# Interface replacements in a nanobody designed against Pseudomonas OsmE

The starting design was a 125-residue nanobody directed at the osmotically inducible lipoprotein OsmE of Pseudomonas. Structures and binding effects throughout were a model's predictions, plausible estimates rather than measurements.

Target sequence: MTQQLLAATGLLACLAGCAGMNETYRTFADQPLVAQVHKGMSQQEVQSIAGAPLATQARSADQGTCNDYQLSKAGRQQAYHVSFDVAGRVDHTGFTSCSERESEERARASTGYGGMGGGGY

Starting nanobody: QVQLQESGGGLVQAGGSLRLSCAASGRTSSIYFYGWFRQAPGKEREFVATIDVKYGITYYTDSVKGRFTISRDNAKNTVYLQMNSLKPDDTAVYYCAAADSDYVRLGDISSYDYWGQGTQVTVSS

Here is the predicted structure of the unmutated complex.
């Protein structure tokens, strides 16, 4: 007999977060910073597209730097970050601040099993 | 505990070039960023360029991008500003700055903890 598990693959876990990010993406997708900046670009290329960032931060969970930007459209304001690896090439972008991205990266690093047994063994 | 000393300012014709130097001394191992700012008469001090110490990534205000280059000699603890294609509007006192924080707002002077005394750059037409 055929068992059909209706994998409502719907998926997923991102329900609340993904809905907000989809709306944010659609709102700001035509902004040059969002549309034209992608992995592998240098800071000089990013600045030619989007101008100087508001701020920069040394990353500590990973190595490299992170730039803070603020997007504006139709009276709406949105944080955006562009991070760079040790070679100065874009490795991540997203609709959060560098501080929020750093916290997320730090949280991911701390769930590694290497640190969990740290009792004085 | 960081001292900064600028040099290399002077008078130059429009279209000319000048290289500023900033010698850093003291507890420089704690510095995350060096920068250049400038102040024209009657105006507020404004951001020109910043370099991150560890990775050498550079940032510029839009009006100088392509004409000015910030760089650093790690061995000498010296930061440079190469200024090419100078315009009369570049006339200002140029200040070297340093931040011992891992975060700077590029245009915010309060992000930078240490300052030099400035060097005058005058661009004549």
């Amino acid at each position: 007999m055929t068992q059909q598990l209706l994998a409502a693959t719907g998926l997923l876990a991102c329900l609340a977060g993904c809905a907000g990010m989809n709306e944010t993406y659609r709102t700001f997708a035509d902004q040059p910073l969002v549309a034209q900046v992608h992995k592998g670009m240098s800071q000089q290329e990013v600045q030619s597209i989007a101008g100087a960032p508001l701020a920069t931060q040394a990353r500590s969970a990973d190595q490299g730097t992170c730039n803070d930007y603020q997007l504006s459209k139709a009276g709406r304001q949105q944080a955006y970050h562009v991070s760079f690896d040790v070679a100065g090439r874009v490795d991540h972008t997203g609709f959060t601040s560098c501080s929020e991205r750093e916290s997320e990266e730090r949280a991911r690093a701390s769930t590694g099993y290497g640190g969990m047994g740290g009792g004085g063994y | 505990q960081v001292q900064l000393q600028e040099s290399g300012g002077g008078l130059v014709q429009a279209g000319g070039s000048l290289r500023l130097s900033c010698a850093a001394s003291g507890r420089t191992s704690s510095i995350y960023f060096y920068g250049w700012f400038r102040q024209a008469p009657g105006k507020e001090r404004e951001f020109v360029a910043t370099i991150d110490v560890k990775y050498g990534i550079t940032y510029y205000t839009d009006s100088v991008k392509g004409r000015f280059t910030i760089s650093r000699d790690n061995a000498k603890n010296t930061v440079y500003l190469q200024m090419n294609s100078l315009k009369p509007d570049d006339t200002a006192v140029y200040y070297c700055a340093a931040a011992d924080s891992d975060y700077v707002r590029l245009g915010d002077i309060s992000s930078y903890d240490y300052w030099g005394q400035g060097t005058q750059v005058t661009v004549s037409s």

Residues were numbered sequentially along each chain, without an antibody scheme. The nanobody's CDR3 lay along a target strand, with D102, V104 and L106 making backbone hydrogen bonds to target A58, T56 and L54, respectively. In CDR2, Y55 and I57 sat against target T65, while Y59 covered target P53 and T56. CDR1 touched the same strand, and framework residues reached the target helix around Q47. Each mutant was compared with the baseline, the best design up to that point.

## I57→E

I57→E in CDR2 decreased predicted affinity. The isoleucine had rested against target Q43, T65 and G88, whereas the mutant could not be placed reliably. A carboxylate probably suited this uncharged patch poorly.

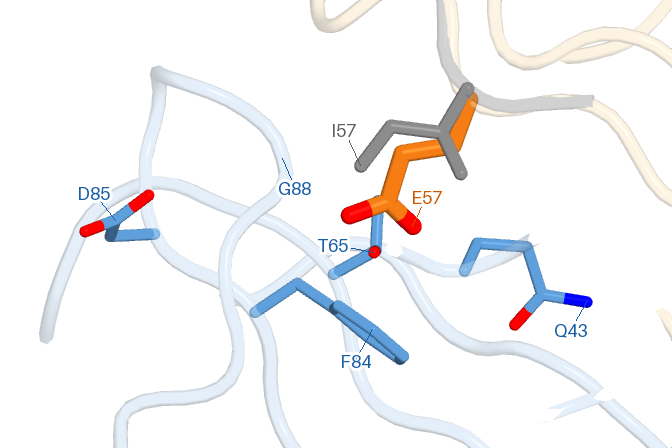
I57→E overlaid on the earlier pose near target Q43, T65 and G88, with the old side chain gray, the new one orange and target residues blue. Here and below, any dashes link polar atoms that lie close in one sampled model; some don't hold up in repeat predictions, and the text doesn't count them.

## Y103→H

Predicted affinity increased with Y103→H in CDR3, which became the baseline. The tyrosine had lain against target A55 and Q57, and the histidine kept the Q57 contact. Elsewhere, binder T58 and K65 gained hydrogen bonds to target Q47, while binder Y32, Y55 and Y59 lost some packing. The smaller ring may have let the nanobody settle differently.

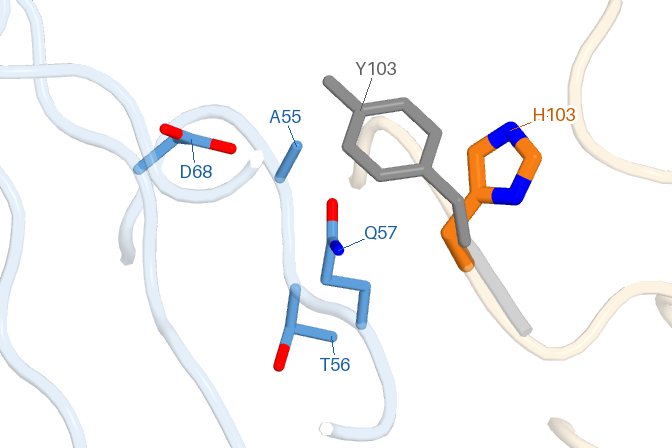
Y103→H beside target A55, T56 and Q57.

## F33→Y

F33→Y in CDR1 raised predicted affinity and was carried forward. Both rings packed against target T56. The added hydroxyl might suit these polar surroundings, but no new contact accounted for the gain.

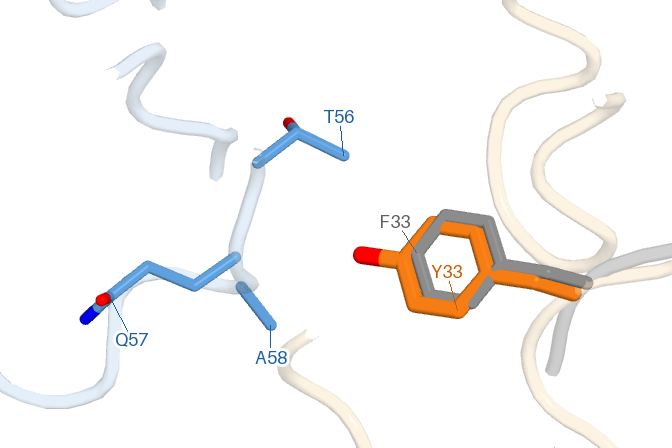
F33→Y with target T56, Q57 and A58.

## T58→D/Y59→Q/D102→L

The combination T58→D/Y59→Q/D102→L sharply decreased predicted affinity. In the baseline, the backbone of binder T58 bonded to target Q47, binder D102 paired with target A58, and binder Y59 packed on target Q47, P53 and T56 while hydrogen-bonding to T56. The mutant had no dependable pose. Loss of the aromatic ring was a plausible cause, although no replacement was isolated.

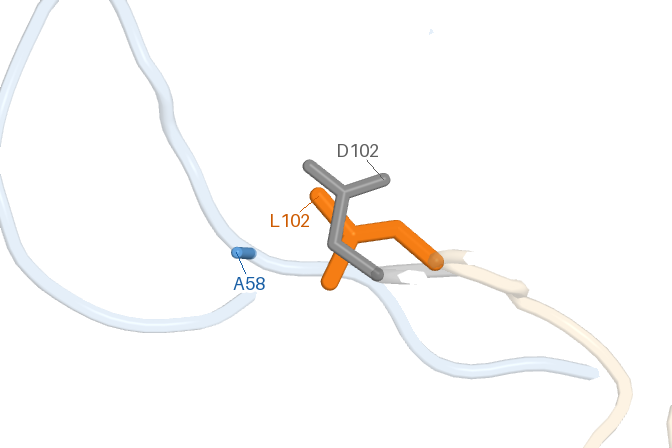
D102→L superposed on the earlier pose beside target A58.

## L106→R

With L106→R in CDR3, predicted affinity fell steeply. The leucine had packed against target P53 and shared a backbone hydrogen bond with target L54. The mutant's placement was uncertain, and a long, charged side chain was presumably a poor partner for the nonpolar proline ring.

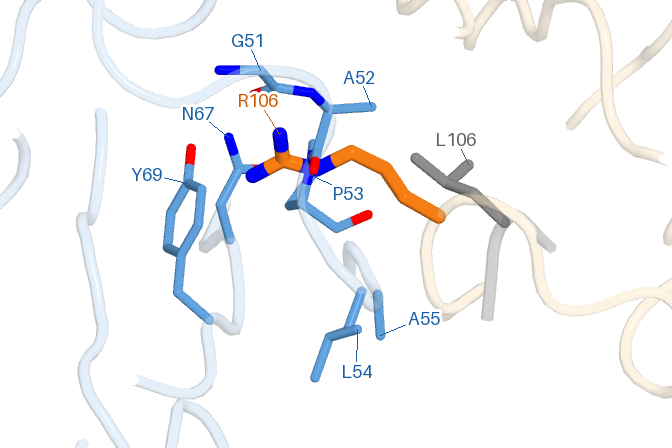
L106→R overlaid on the earlier pose near target A52, P53 and L54.

## R105→H

R105→H in CDR3 caused a large decrease in predicted affinity. Histidine touched target A55 as arginine had, and the only contact lost was between binder Y59 and target Q47. Arginine's reach or charge may have mattered, but the contacts did not explain so large an effect.

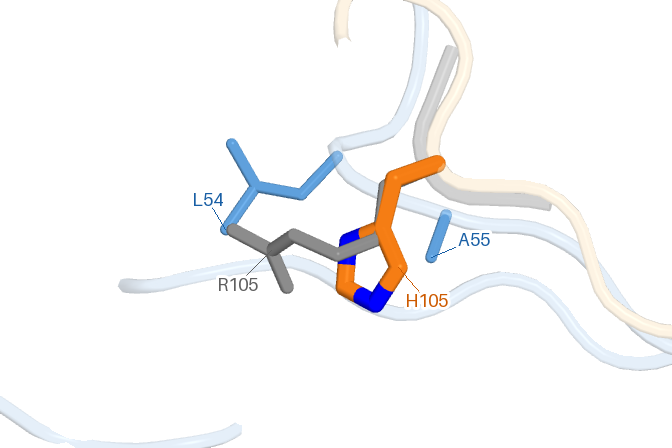
R105→H next to target L54 and A55.

## V104→A

Predicted affinity dropped greatly after V104→A in CDR3. The valine had made a backbone hydrogen bond with target T56, and the mutant could not be positioned with confidence. Alanine can form the same bond but favors extended strands less than valine does, so the pairing may have been destabilized.

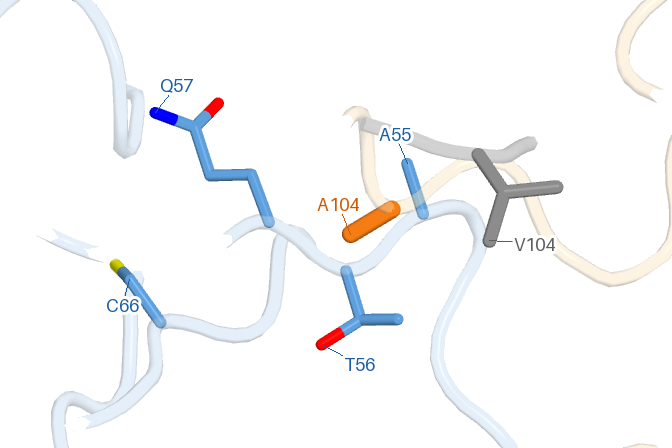
V104→A superposed on the earlier pose near target A55, T56 and Q57.

## Y55→F

Y55→F in CDR2 left predicted affinity essentially unchanged and was not adopted. Phenylalanine preserved the packing on target G64 and T65 but lost the hydrogen bond to the G64 backbone. The hydroxyl therefore appeared dispensable.

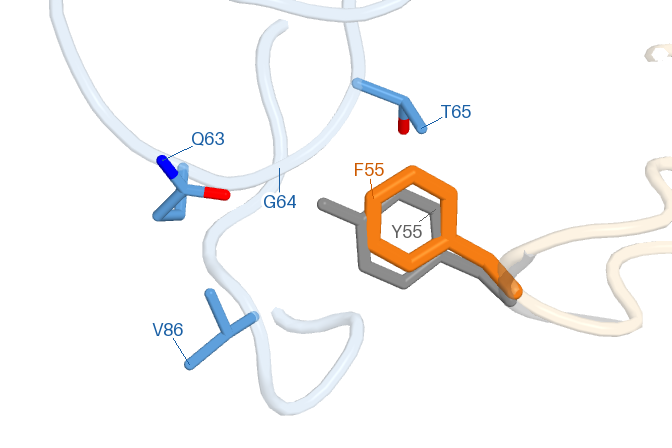
Y55→F beside target G64 and T65.

## Y55→F/D100→N/D102→S

Y55→F/D100→N/D102→S increased predicted affinity and became the baseline. Binder F55 again packed on target G64 and T65 without the hydrogen bond. In CDR3, position 100 had no persistent target contact before or after, while S102 kept the backbone bond to target A58 but lost the packing there.

Because Y55→F alone had been neutral, the gain probably involved one or both CDR3 replacements. Each removed a negative charge, but their contributions could not be separated.

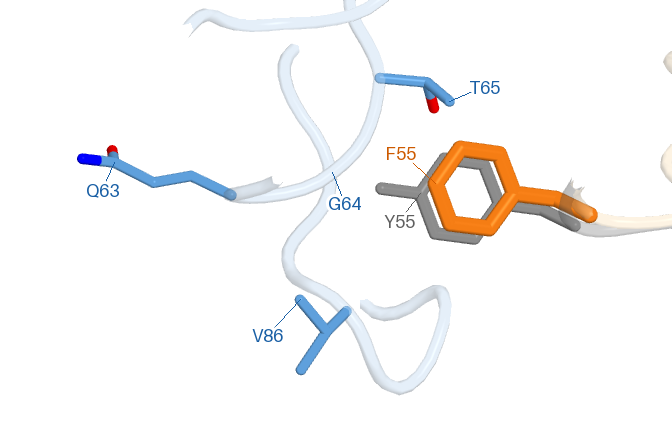
Y55→F with target Q63, G64, T65 and V86.

## Y59→R

A large loss of predicted affinity followed Y59→R in CDR2. The tyrosine had spanned target Q47, P53 and T56, and the mutant yielded no reliable pose. Arginine probably could not reproduce a flat ring against the proline combined with a hydroxyl bonded to the threonine.

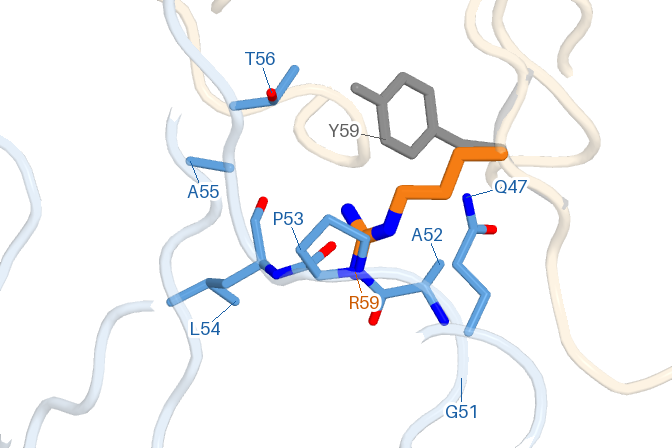
Y59→R overlaid on the earlier pose among target Q47, P53 and T56.

## Y33→V

Y33→V in CDR1 greatly lowered predicted affinity. Valine, apparently too short, lost the ring's contact with target T56. Binder Y59 also lost its hydrogen bond to that threonine. New contacts from binder Y59 to target A52 and N67, and from binder Y60 to target Q47, did not compensate.

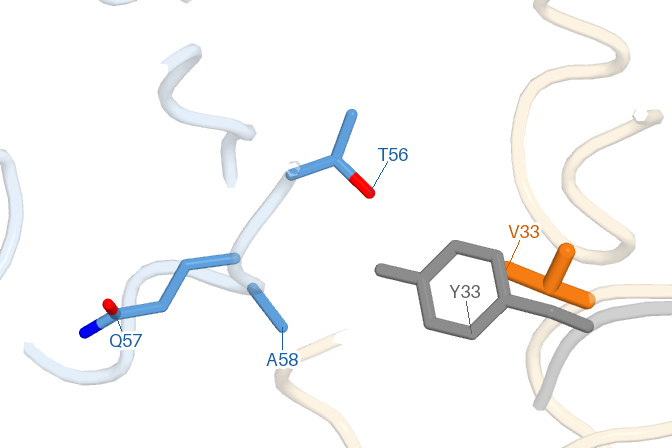
Y33→V near target T56, Q57 and A58.

## G107→A

Predicted affinity held about steady with G107→A in CDR3, and the baseline was retained. The glycine had only grazed target L54, and alanine made no lasting contact, consistent with a position at the interface's edge.

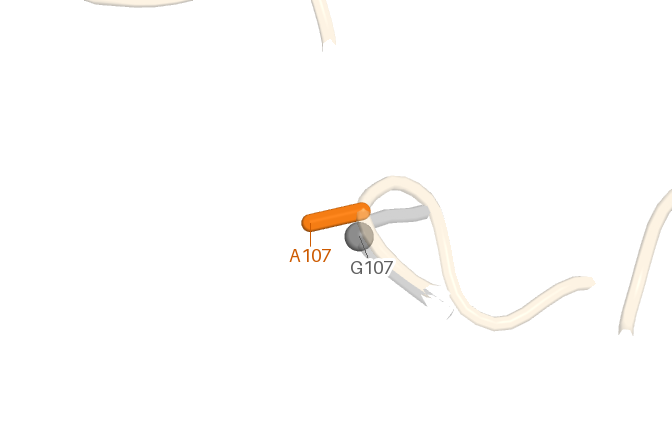
Close-up of G107→A, with no target residue near enough to be drawn.

## V104→I

V104→I in CDR3 reduced predicted affinity. Isoleucine kept the backbone bond to target T56 and added packing against it. Binder Y59 gained contacts with target Q43 and N67, and binder Y60 with target Q47. These additions did not explain the decrease, although the poorer results for both alanine and isoleucine suggested a narrow size preference.

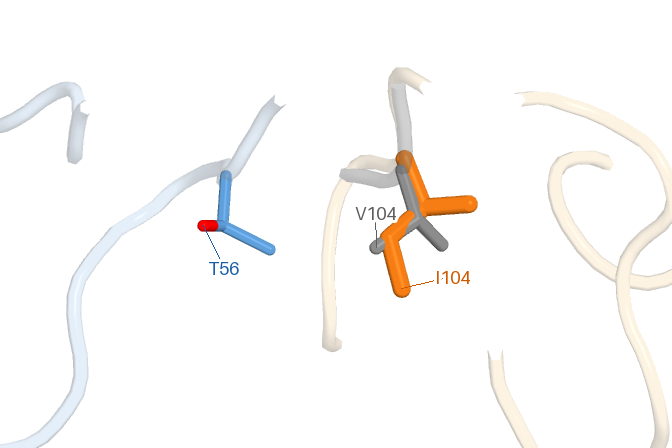
V104→I against target T56.

## T58→S/Y59→W/R105→N

Predicted affinity decreased substantially for T58→S/Y59→W/R105→N. Binder S58 lost the backbone bond to target Q47. Binder W59 still covered target P53 and T56 and bonded to target Q43, but lost the T56 hydrogen bond and Q47 packing. Binder N105 merely brushed target L54 and A55, where arginine had packed on A55. Any of these changes could have contributed.

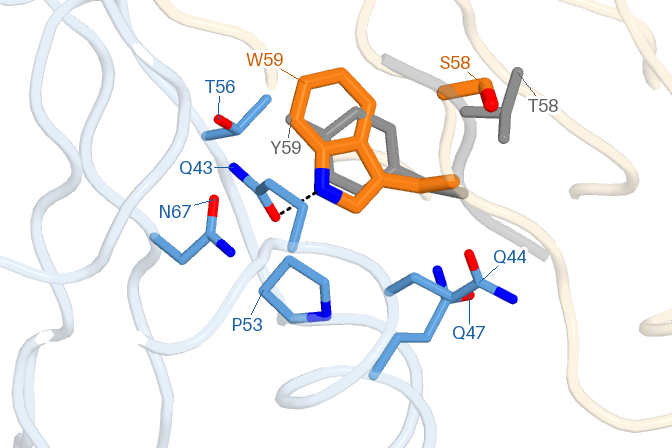
Y59→W and T58→S near target Q43, Q47, P53 and T56.

## L106→I

L106→I in CDR3 led to a decrease in predicted affinity. Isoleucine retained the packing on target P53 and the backbone bond to target L54, and also touched target T56. No lost contact explained the result, though branching nearer the backbone may have fitted less well.

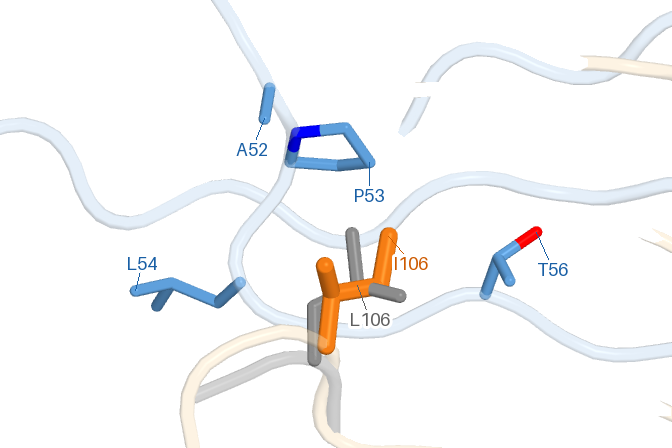
L106→I with target P53, L54 and T56.

## The final design and the target's preferences

The best design carried F33→Y/Y55→F/D100→N/D102→S/Y103→H. Its predicted affinity was far higher than the starting design's, and its interface, which included a salt bridge from binder K54 to target D62, was modelled with moderate confidence.

Final nanobody: QVQLQESGGGLVQAGGSLRLSCAASGRTSSIYYYGWFRQAPGKEREFVATIDVKFGITYYTDSVKGRFTISRDNAKNTVYLQMNSLKPDDTAVYYCAAANSSHVRLGDISSYDYWGQGTQVTVSS

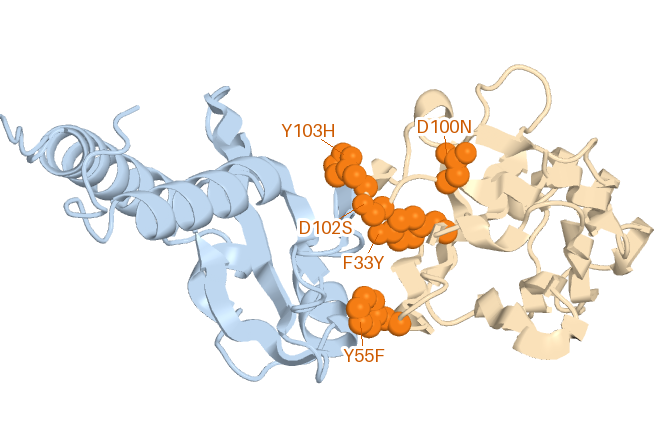
The final complex, with the target pale blue, the binder pale orange and side chains differing from the start shown as orange spheres.

The predictions favored a binder whose CDR3 paired with the target strand from L54 to A58 through the backbones of positions 102, 104 and 106. Along that stretch of the binder, they preferred histidine to tyrosine at 103, valine at 104, arginine at 105 and leucine at 106, against target P53. Binder N100 and S102 were favored only as part of a combination.

Outside CDR3, the preferred binder had an aromatic ring at 33, ideally tyrosine, against target T56, and tyrosine at 59 across target Q47, P53 and T56. Either tyrosine or phenylalanine served at binder position 55, and isoleucine outperformed glutamate at 57. The predictions argued against introducing charge at binder positions 57, 59 or 106, shrinking 33 or 104, and swapping in isoleucine at 104 or 106, even though it added contacts.